Researcher: The target is a DUF6894 family protein from Methylobacterium crusticola: MPRFYFDLREGTQFTADEEGLDYPDLDAAEREAMLVAAEIAKDQLPRGRVREIAVDLRDQHGLRLLTATVSLRIEPAHSRRTARPRLNPATRPGSR

The starting antibody Fv, numbered sequentially along each chain, is: VH: DVQLQESGPSLVKPSQTLSLTCSVTGDSITNDQWSWIRKFPGNRLEYMGYVNIDGDTGYNPSLKSRISITRDTSKNQYYLDLNSVTTEDTATYYCANLSSGYWGQGTLVTVSA VL: DIVLTQSPATLSVTPGNSVSLSCRASQSVDRILHWYQQKSHESPRLLIKFATTLQSGIPSRFSGSGSGTDFTLSINSVETEDFGMYFCQQLSSLPLTFGGGTKLEIK

Modeller: All structures and binding outcomes here are computed predictions, and none comes from an experiment.

Researcher: What happens with heavy Q33Y, in CDR-H1?

Modeller: Computed binding goes down sharply. Heavy Q33 hydrogen-bonds to the backbone of target H61 and rests against G62 and L63. With tyrosine, the antibody has no reliable placement. A rigid ring probably cannot fit this loop as the flexible amide does. The starting design remains the baseline.

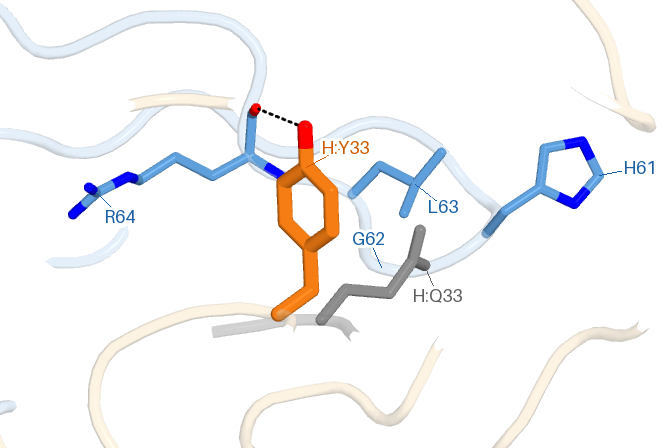
Heavy Q33Y beside target H61, G62, L63 and R64, with the old side chain gray, the new one orange and target residues blue. Each close-up shows one of several predicted models, with close polar atoms joined by dashes; the text counts only contacts that most of the models share.

Researcher: And light F50M, in CDR-L2?

Modeller: Computed binding goes up, making this the baseline. The phenylalanine lies against target L26 and L65, whereas methionine only grazes them, but light I32 now reaches L65. A flexible side chain may let its neighbor settle closer to these leucines.

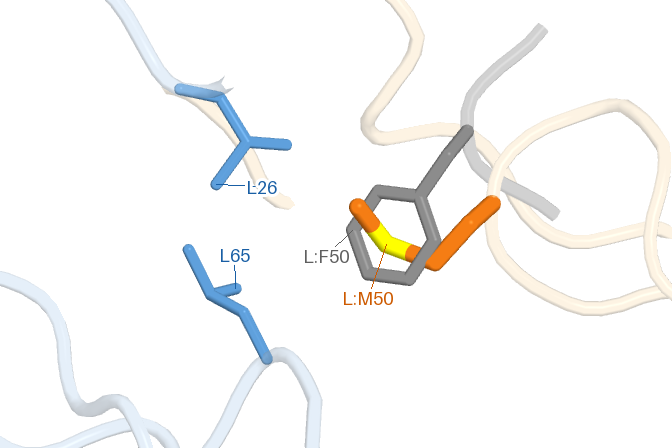
Light F50M with target L26 and L65.

Researcher: The next trial combines heavy Y50F/N52A/S99T with light L91F.

Modeller: There is a large drop in computed binding, so the baseline stays. In the baseline, heavy Y50 touches target H61, heavy N52 bonds to its backbone, heavy S99 bonds to the backbone of target R64, and light L91 meets target L63. The variant's position is uncertain. Losing the asparagine's hydrogen bond or crowding the loop could each hurt, but their effects cannot be separated.

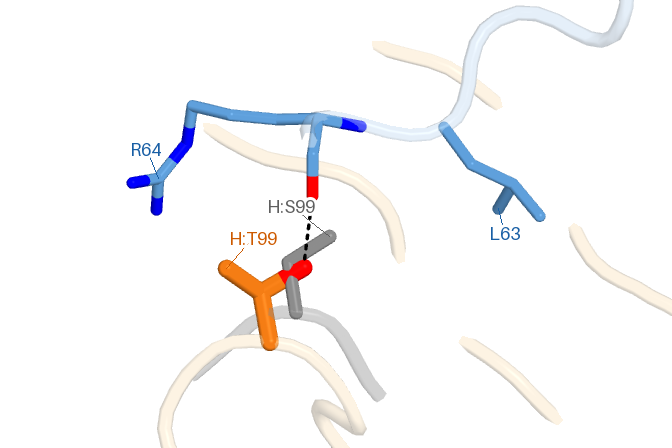
Heavy S99T with target L63 and R64.

Researcher: What about heavy Y50H/I53F/S100D with light L94F?

Modeller: Computed binding goes up, and all four carry forward. Heavy H50 hydrogen-bonds to the backbone of target H61, where tyrosine only leaned on that residue. In CDR-H2, heavy I53 hardly reaches the target, while F53 lies against its F14, A16 and R58. In CDR-H3, heavy D100 turns the serine's hydrogen bond with target R64 into a salt bridge. Light F94 keeps the leucine's contact with target H61. Better coverage and charge pairing plausibly help, though no substitution can be credited alone.

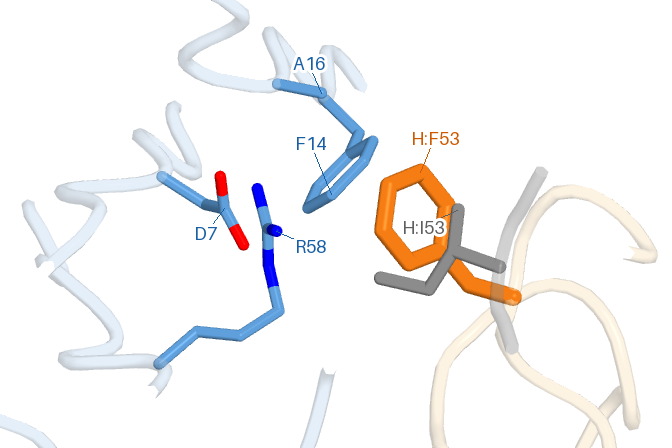
Heavy I53F with target D7, F14, A16 and R58.

Researcher: How does light R31Y, in CDR-L1, fare?

Modeller: Computed binding goes far down, and the baseline is unchanged. Light R31 rests on target L26 and forms salt bridges with D27 and E30, all in a helix. The tyrosine variant finds no dependable binding position. The likely reason is that a neutral ring cannot replace a positive charge facing this acidic patch.

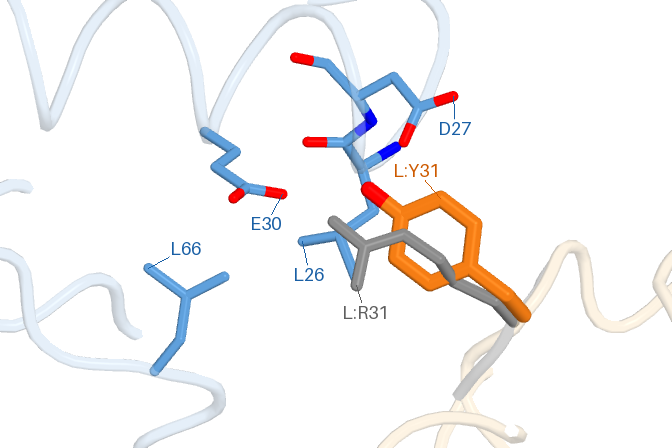
Light R31Y, overlaid on the baseline pose, with target L26, D27, E30 and L66.

Researcher: Take heavy D32S/L98P/S99T with light L91I.

Modeller: The baseline stays, because computed binding goes down steeply. Serine cannot keep heavy D32's salt bridge with target R64. Heavy L98 only brushes target L63, but proline could bend CDR-H3, right beside heavy S99 and its hold on R64. Threonine there and isoleucine at light 91, by target L63, both add branching near the backbone. With no trustworthy complex, these remain possibilities.

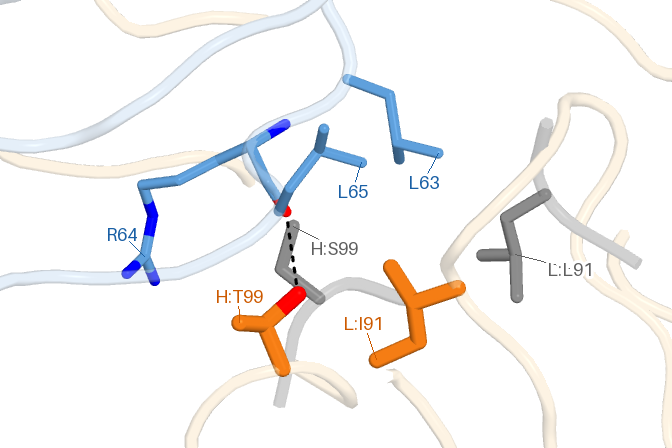
Heavy S99T and light L91I with target L63, R64 and L65.

Researcher: What does heavy Q33N do?

Modeller: Computed binding goes down, so glutamine stays. Asparagine still touches target L63, but gives up G62 and bonds to the backbone of R64 instead of H61. Heavy H50 gains contact with target L63 and heavy N52 with G62, while light L91 loses L63. The shorter amide seems to shift how the loop is held. Together with the tyrosine trial, this suggests that both reach and shape matter here.

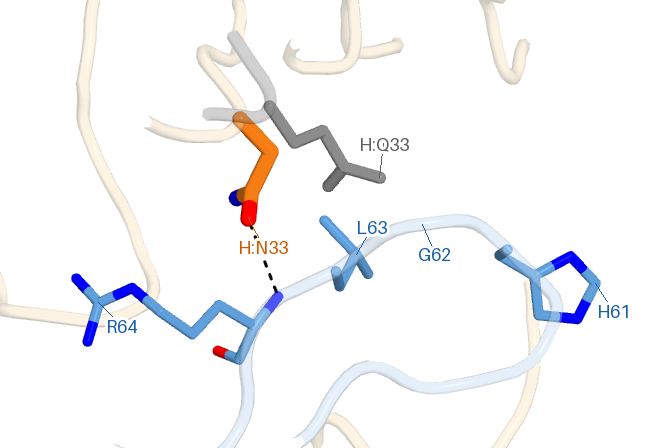
Heavy Q33N with target H61, G62, L63 and R64.

Researcher: And heavy F53I/N97D with light M50Y/L91A?

Modeller: Computed binding goes down a long way, with no settled pose, and the baseline holds. The trial removes heavy F53's ring from target F14, A16 and R58, and shortens light L91 where it meets target L63. It also puts a ring at light 50, by target L65, and a charge at heavy 97, which scarcely reaches target R64. Lost nonpolar contact is a plausible but unisolated cause.

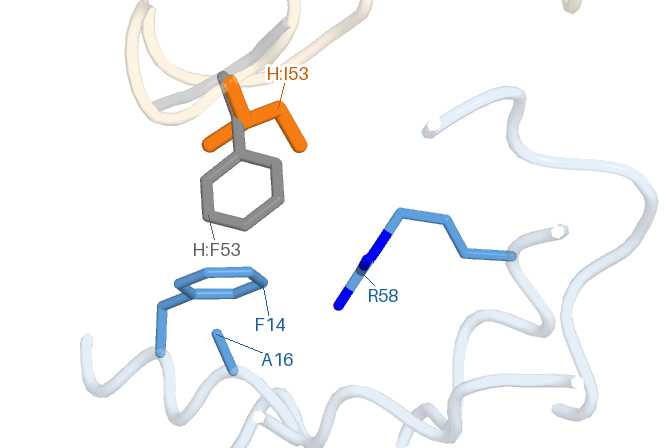
Heavy F53I, overlaid on the baseline pose, with target F14, A16 and R58.

Researcher: Now heavy D32G with light M50L/T52S/L96Y.

Modeller: Computed binding goes up, and this becomes the baseline. In CDR-L3, light L96 has no lasting target contact, whereas Y96 hydrogen-bonds to target D59 and lies against L63. Light 50 moves from target L65 as methionine to L26 and L66 as leucine. Light 52 makes no steady contact either way. Heavy G32 gives up the salt bridge with target R64, and light K49, in the framework, now sits near that like charge. The new contacts may outweigh those costs, but only the combination is judged.

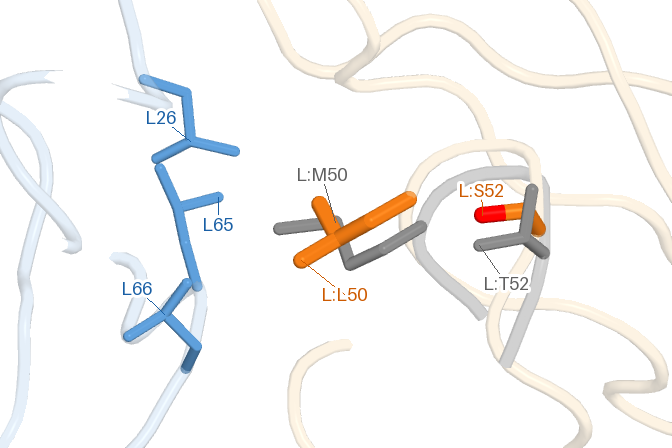
Light M50L/T52S with target L26, L65 and L66.

Researcher: What comes of heavy Q33R with light I32V/F94S/Y96F?

Modeller: A steep fall in computed binding, leaving the baseline in place. The variant cannot be positioned with confidence. Arginine replaces the amide that holds the backbone of target H61, and serine removes the ring beside that histidine. Valine offers less to target L26 and L65, and phenylalanine lacks the hydroxyl for target D59. Any of these could contribute.

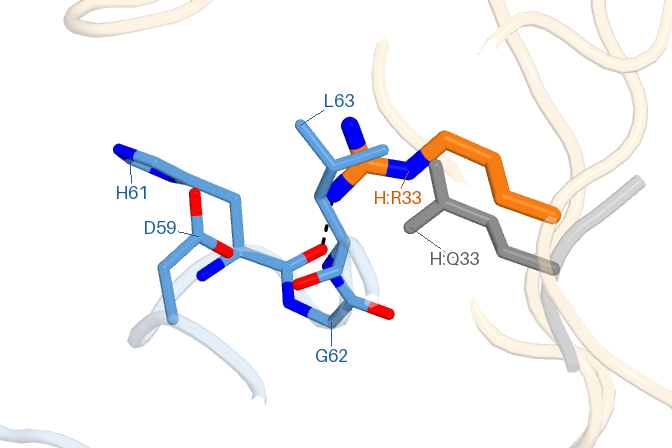
Heavy Q33R with target D59, H61, G62 and L63.

Researcher: How about light L91D alone?

Modeller: Computed binding goes down, and leucine is retained. Aspartate still touches target L63, and light K49 is no longer close to target R64, so the contacts alone don't explain the loss. A charged group probably pays for shedding water against a leucine that offers it no polar partner.

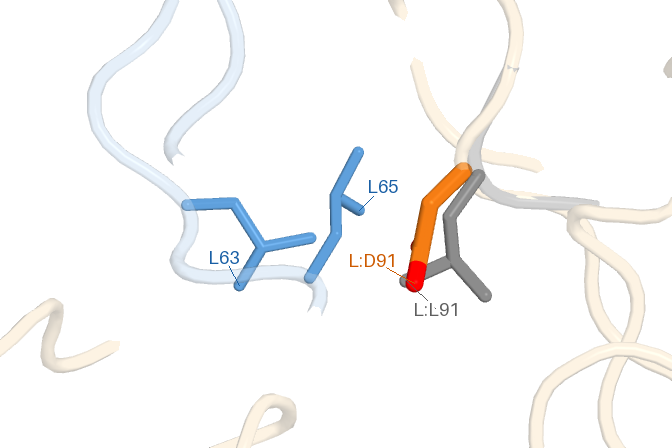
Light L91D with target L63 and L65.

Researcher: Consider heavy Q33Y/S99V with light R31N/Y96K.

Modeller: Computed binding goes down heavily, so nothing carries forward, and the pose is unresolved. Heavy Q33Y already causes a large predicted loss by itself on the starting design. Here light 31 also loses its charge for target D27 and E30, heavy 99 loses its hydroxyl beside target R64, and lysine replaces the tyrosine spanning target D59 and L63.

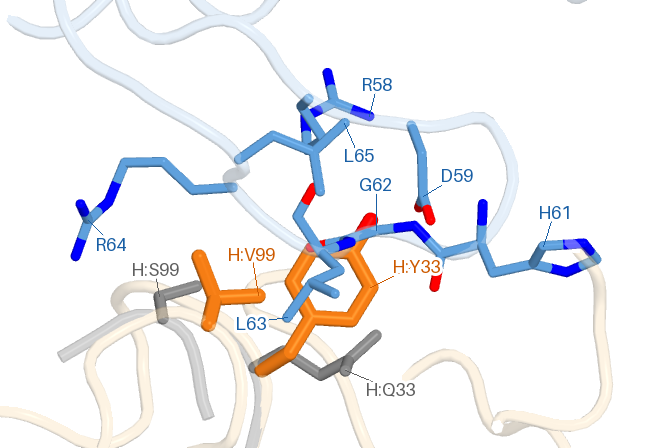
Heavy Q33Y/S99V, overlaid on the baseline pose, with target R58, D59, H61, G62, L63, R64 and L65.

Researcher: And heavy F53E with light K49S/L50P/F94L?

Modeller: Computed binding goes far down, and the baseline stands. Heavy 53 trades packing on target A16 and R58 for a salt bridge with R58, but brings its negative charge near target D7. Light S49 removes the like-charge pairing with target R64, and light L94 still meets H61. Light P50 keeps target L26 but loses L66. Light D30 gains packing on target L26 as light I32 loses it, and light Y96 lets go of target D59 and L63. Those losses appear to outweigh the favorable charge changes.

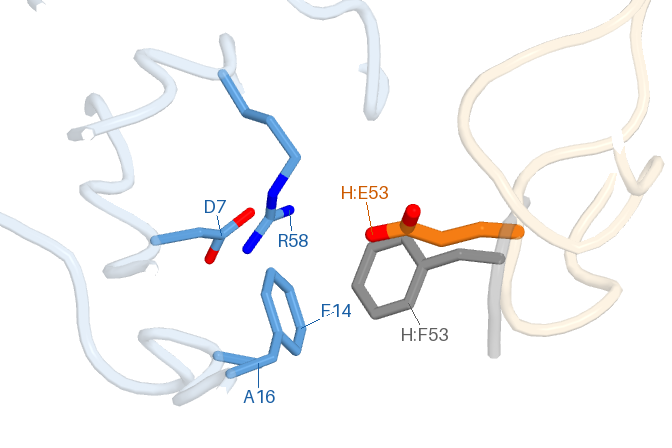
Heavy F53E with target D7, F14, A16 and R58.

Researcher: What of heavy N52I/L98Y with light L91R/Y96E?

Modeller: We keep the baseline, as computed binding goes down greatly and no clear pose emerges. Isoleucine cannot reproduce heavy N52's side-chain bond to the backbone of target H61, and heavy Y98 adds bulk where leucine just grazes target L63. Light 91 and 96, both against L63, become charged, and the glutamate could also repel target D59. The individual effects are unknown.

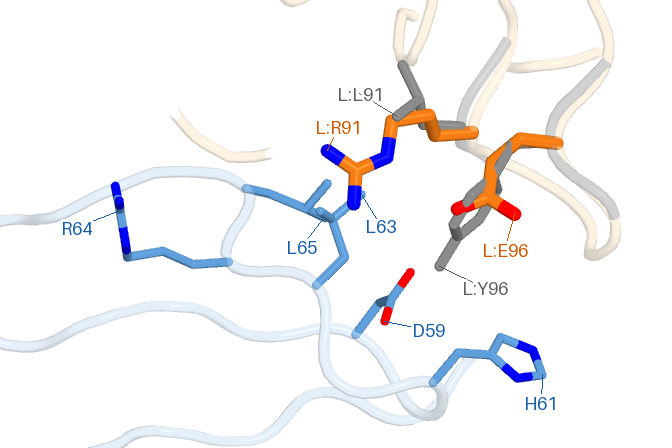
Light L91R/Y96E, overlaid on the baseline pose, with target D59, H61, L63, R64 and L65.

Researcher: Next is heavy F53Q/S99Q with light R31Y/Y96W.

Modeller: Computed binding goes down by a wide margin, so the baseline continues. The variant has no convincing placement, as with light R31Y alone, which forfeits the salt bridges to target D27 and E30. That may suffice. The trial also takes the ring away from target A16 and R58, enlarges heavy 99 beside target R64, and removes light 96's hydroxyl from target D59.

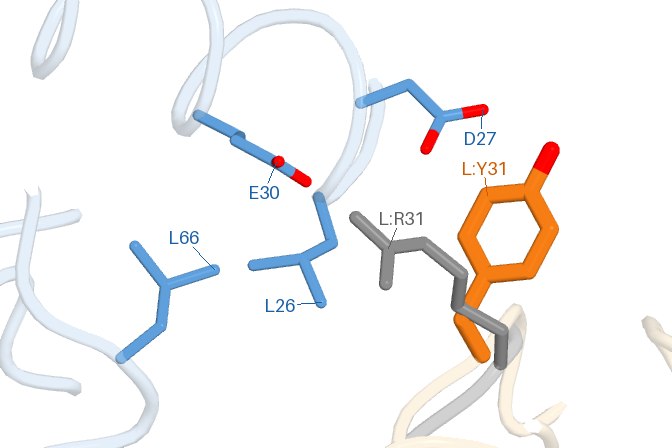
Light R31Y, overlaid on the baseline pose, with target L26, D27, E30 and L66.

Researcher: And heavy D100Y with light I32V/L50R/F94Y?

Modeller: Computed binding goes down sharply, and none of these is kept. Heavy Y100 has only a hydrogen bond with target R64 in place of the salt bridge. Light V32 keeps target L26 but loses L65. Light R50 still meets target L26 and L66 and adds a bond to the backbone of L65. Light Y94 stays on target H61, and light K49 is no longer near target R64. Weaker charge pairing and an arginine among leucines may explain the drop.

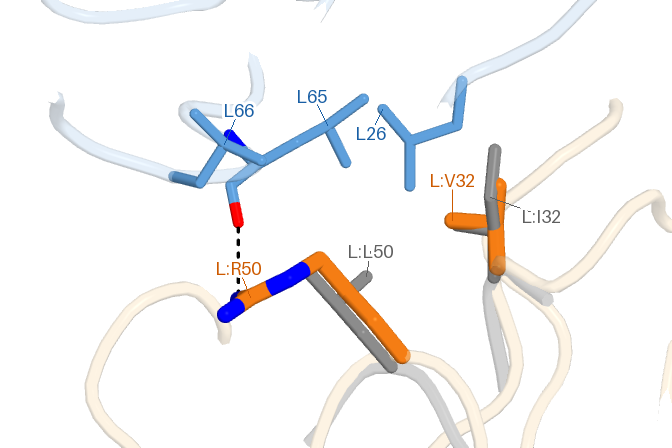
Light L50R/I32V with target L26, L65 and L66.

Researcher: Which design is best overall?

Modeller: The baseline carrying heavy D32G/Y50H/I53F/S100D and light F50L/T52S/L94F/L96Y. Its computed binding is far above the starting design's, and its interface is predicted with confidence.

Its sequence is: VH: DVQLQESGPSLVKPSQTLSLTCSVTGDSITNGQWSWIRKFPGNRLEYMGHVNFDGDTGYNPSLKSRISITRDTSKNQYYLDLNSVTTEDTATYYCANLSDGYWGQGTLVTVSA VL: DIVLTQSPATLSVTPGNSVSLSCRASQSVDRILHWYQQKSHESPRLLIKLASTLQSGIPSRFSGSGSGTDFTLSINSVETEDFGMYFCQQLSSFPYTFGGGTKLEIK

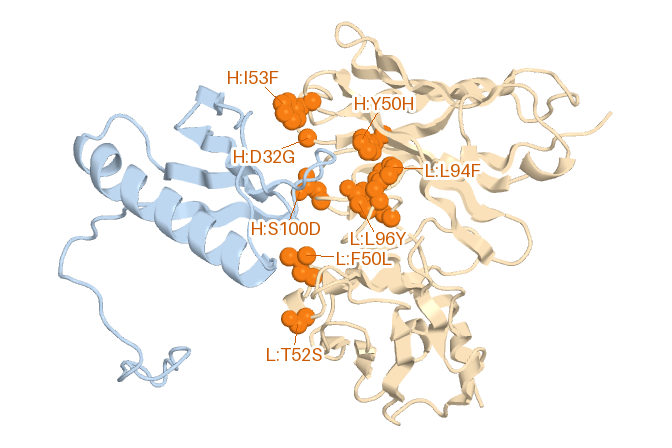
The final complex, with the target pale blue, the binder pale orange and side chains that differ from the start as orange spheres.

Researcher: What does this target want from a binder?

Modeller: The predictions favor a close hold on the target loop from D59 to R64. Heavy Q33, H50 and N52 offer polar groups to the backbone of target H61, with light F94 against that residue. Small, polar heavy S99 meets the backbone of target R64, and acidic heavy D100 pairs with its charge. Light L91 gives target L63 a nonpolar partner, while light Y96 covers L63 and bonds to D59.

Away from that loop, they favor positive light R31 facing target D27 and E30, aliphatic light I32 and L50 on the patch of L26, L65 and L66, and aromatic heavy F53 over target A16 and R58.

The clearest things to avoid, from single substitutions, are a ring or a shorter amide at heavy 33, tyrosine for the arginine at light 31, and an acid at light 91. The other preferences rest mostly on modelled contacts and combined substitutions, so they are less certain.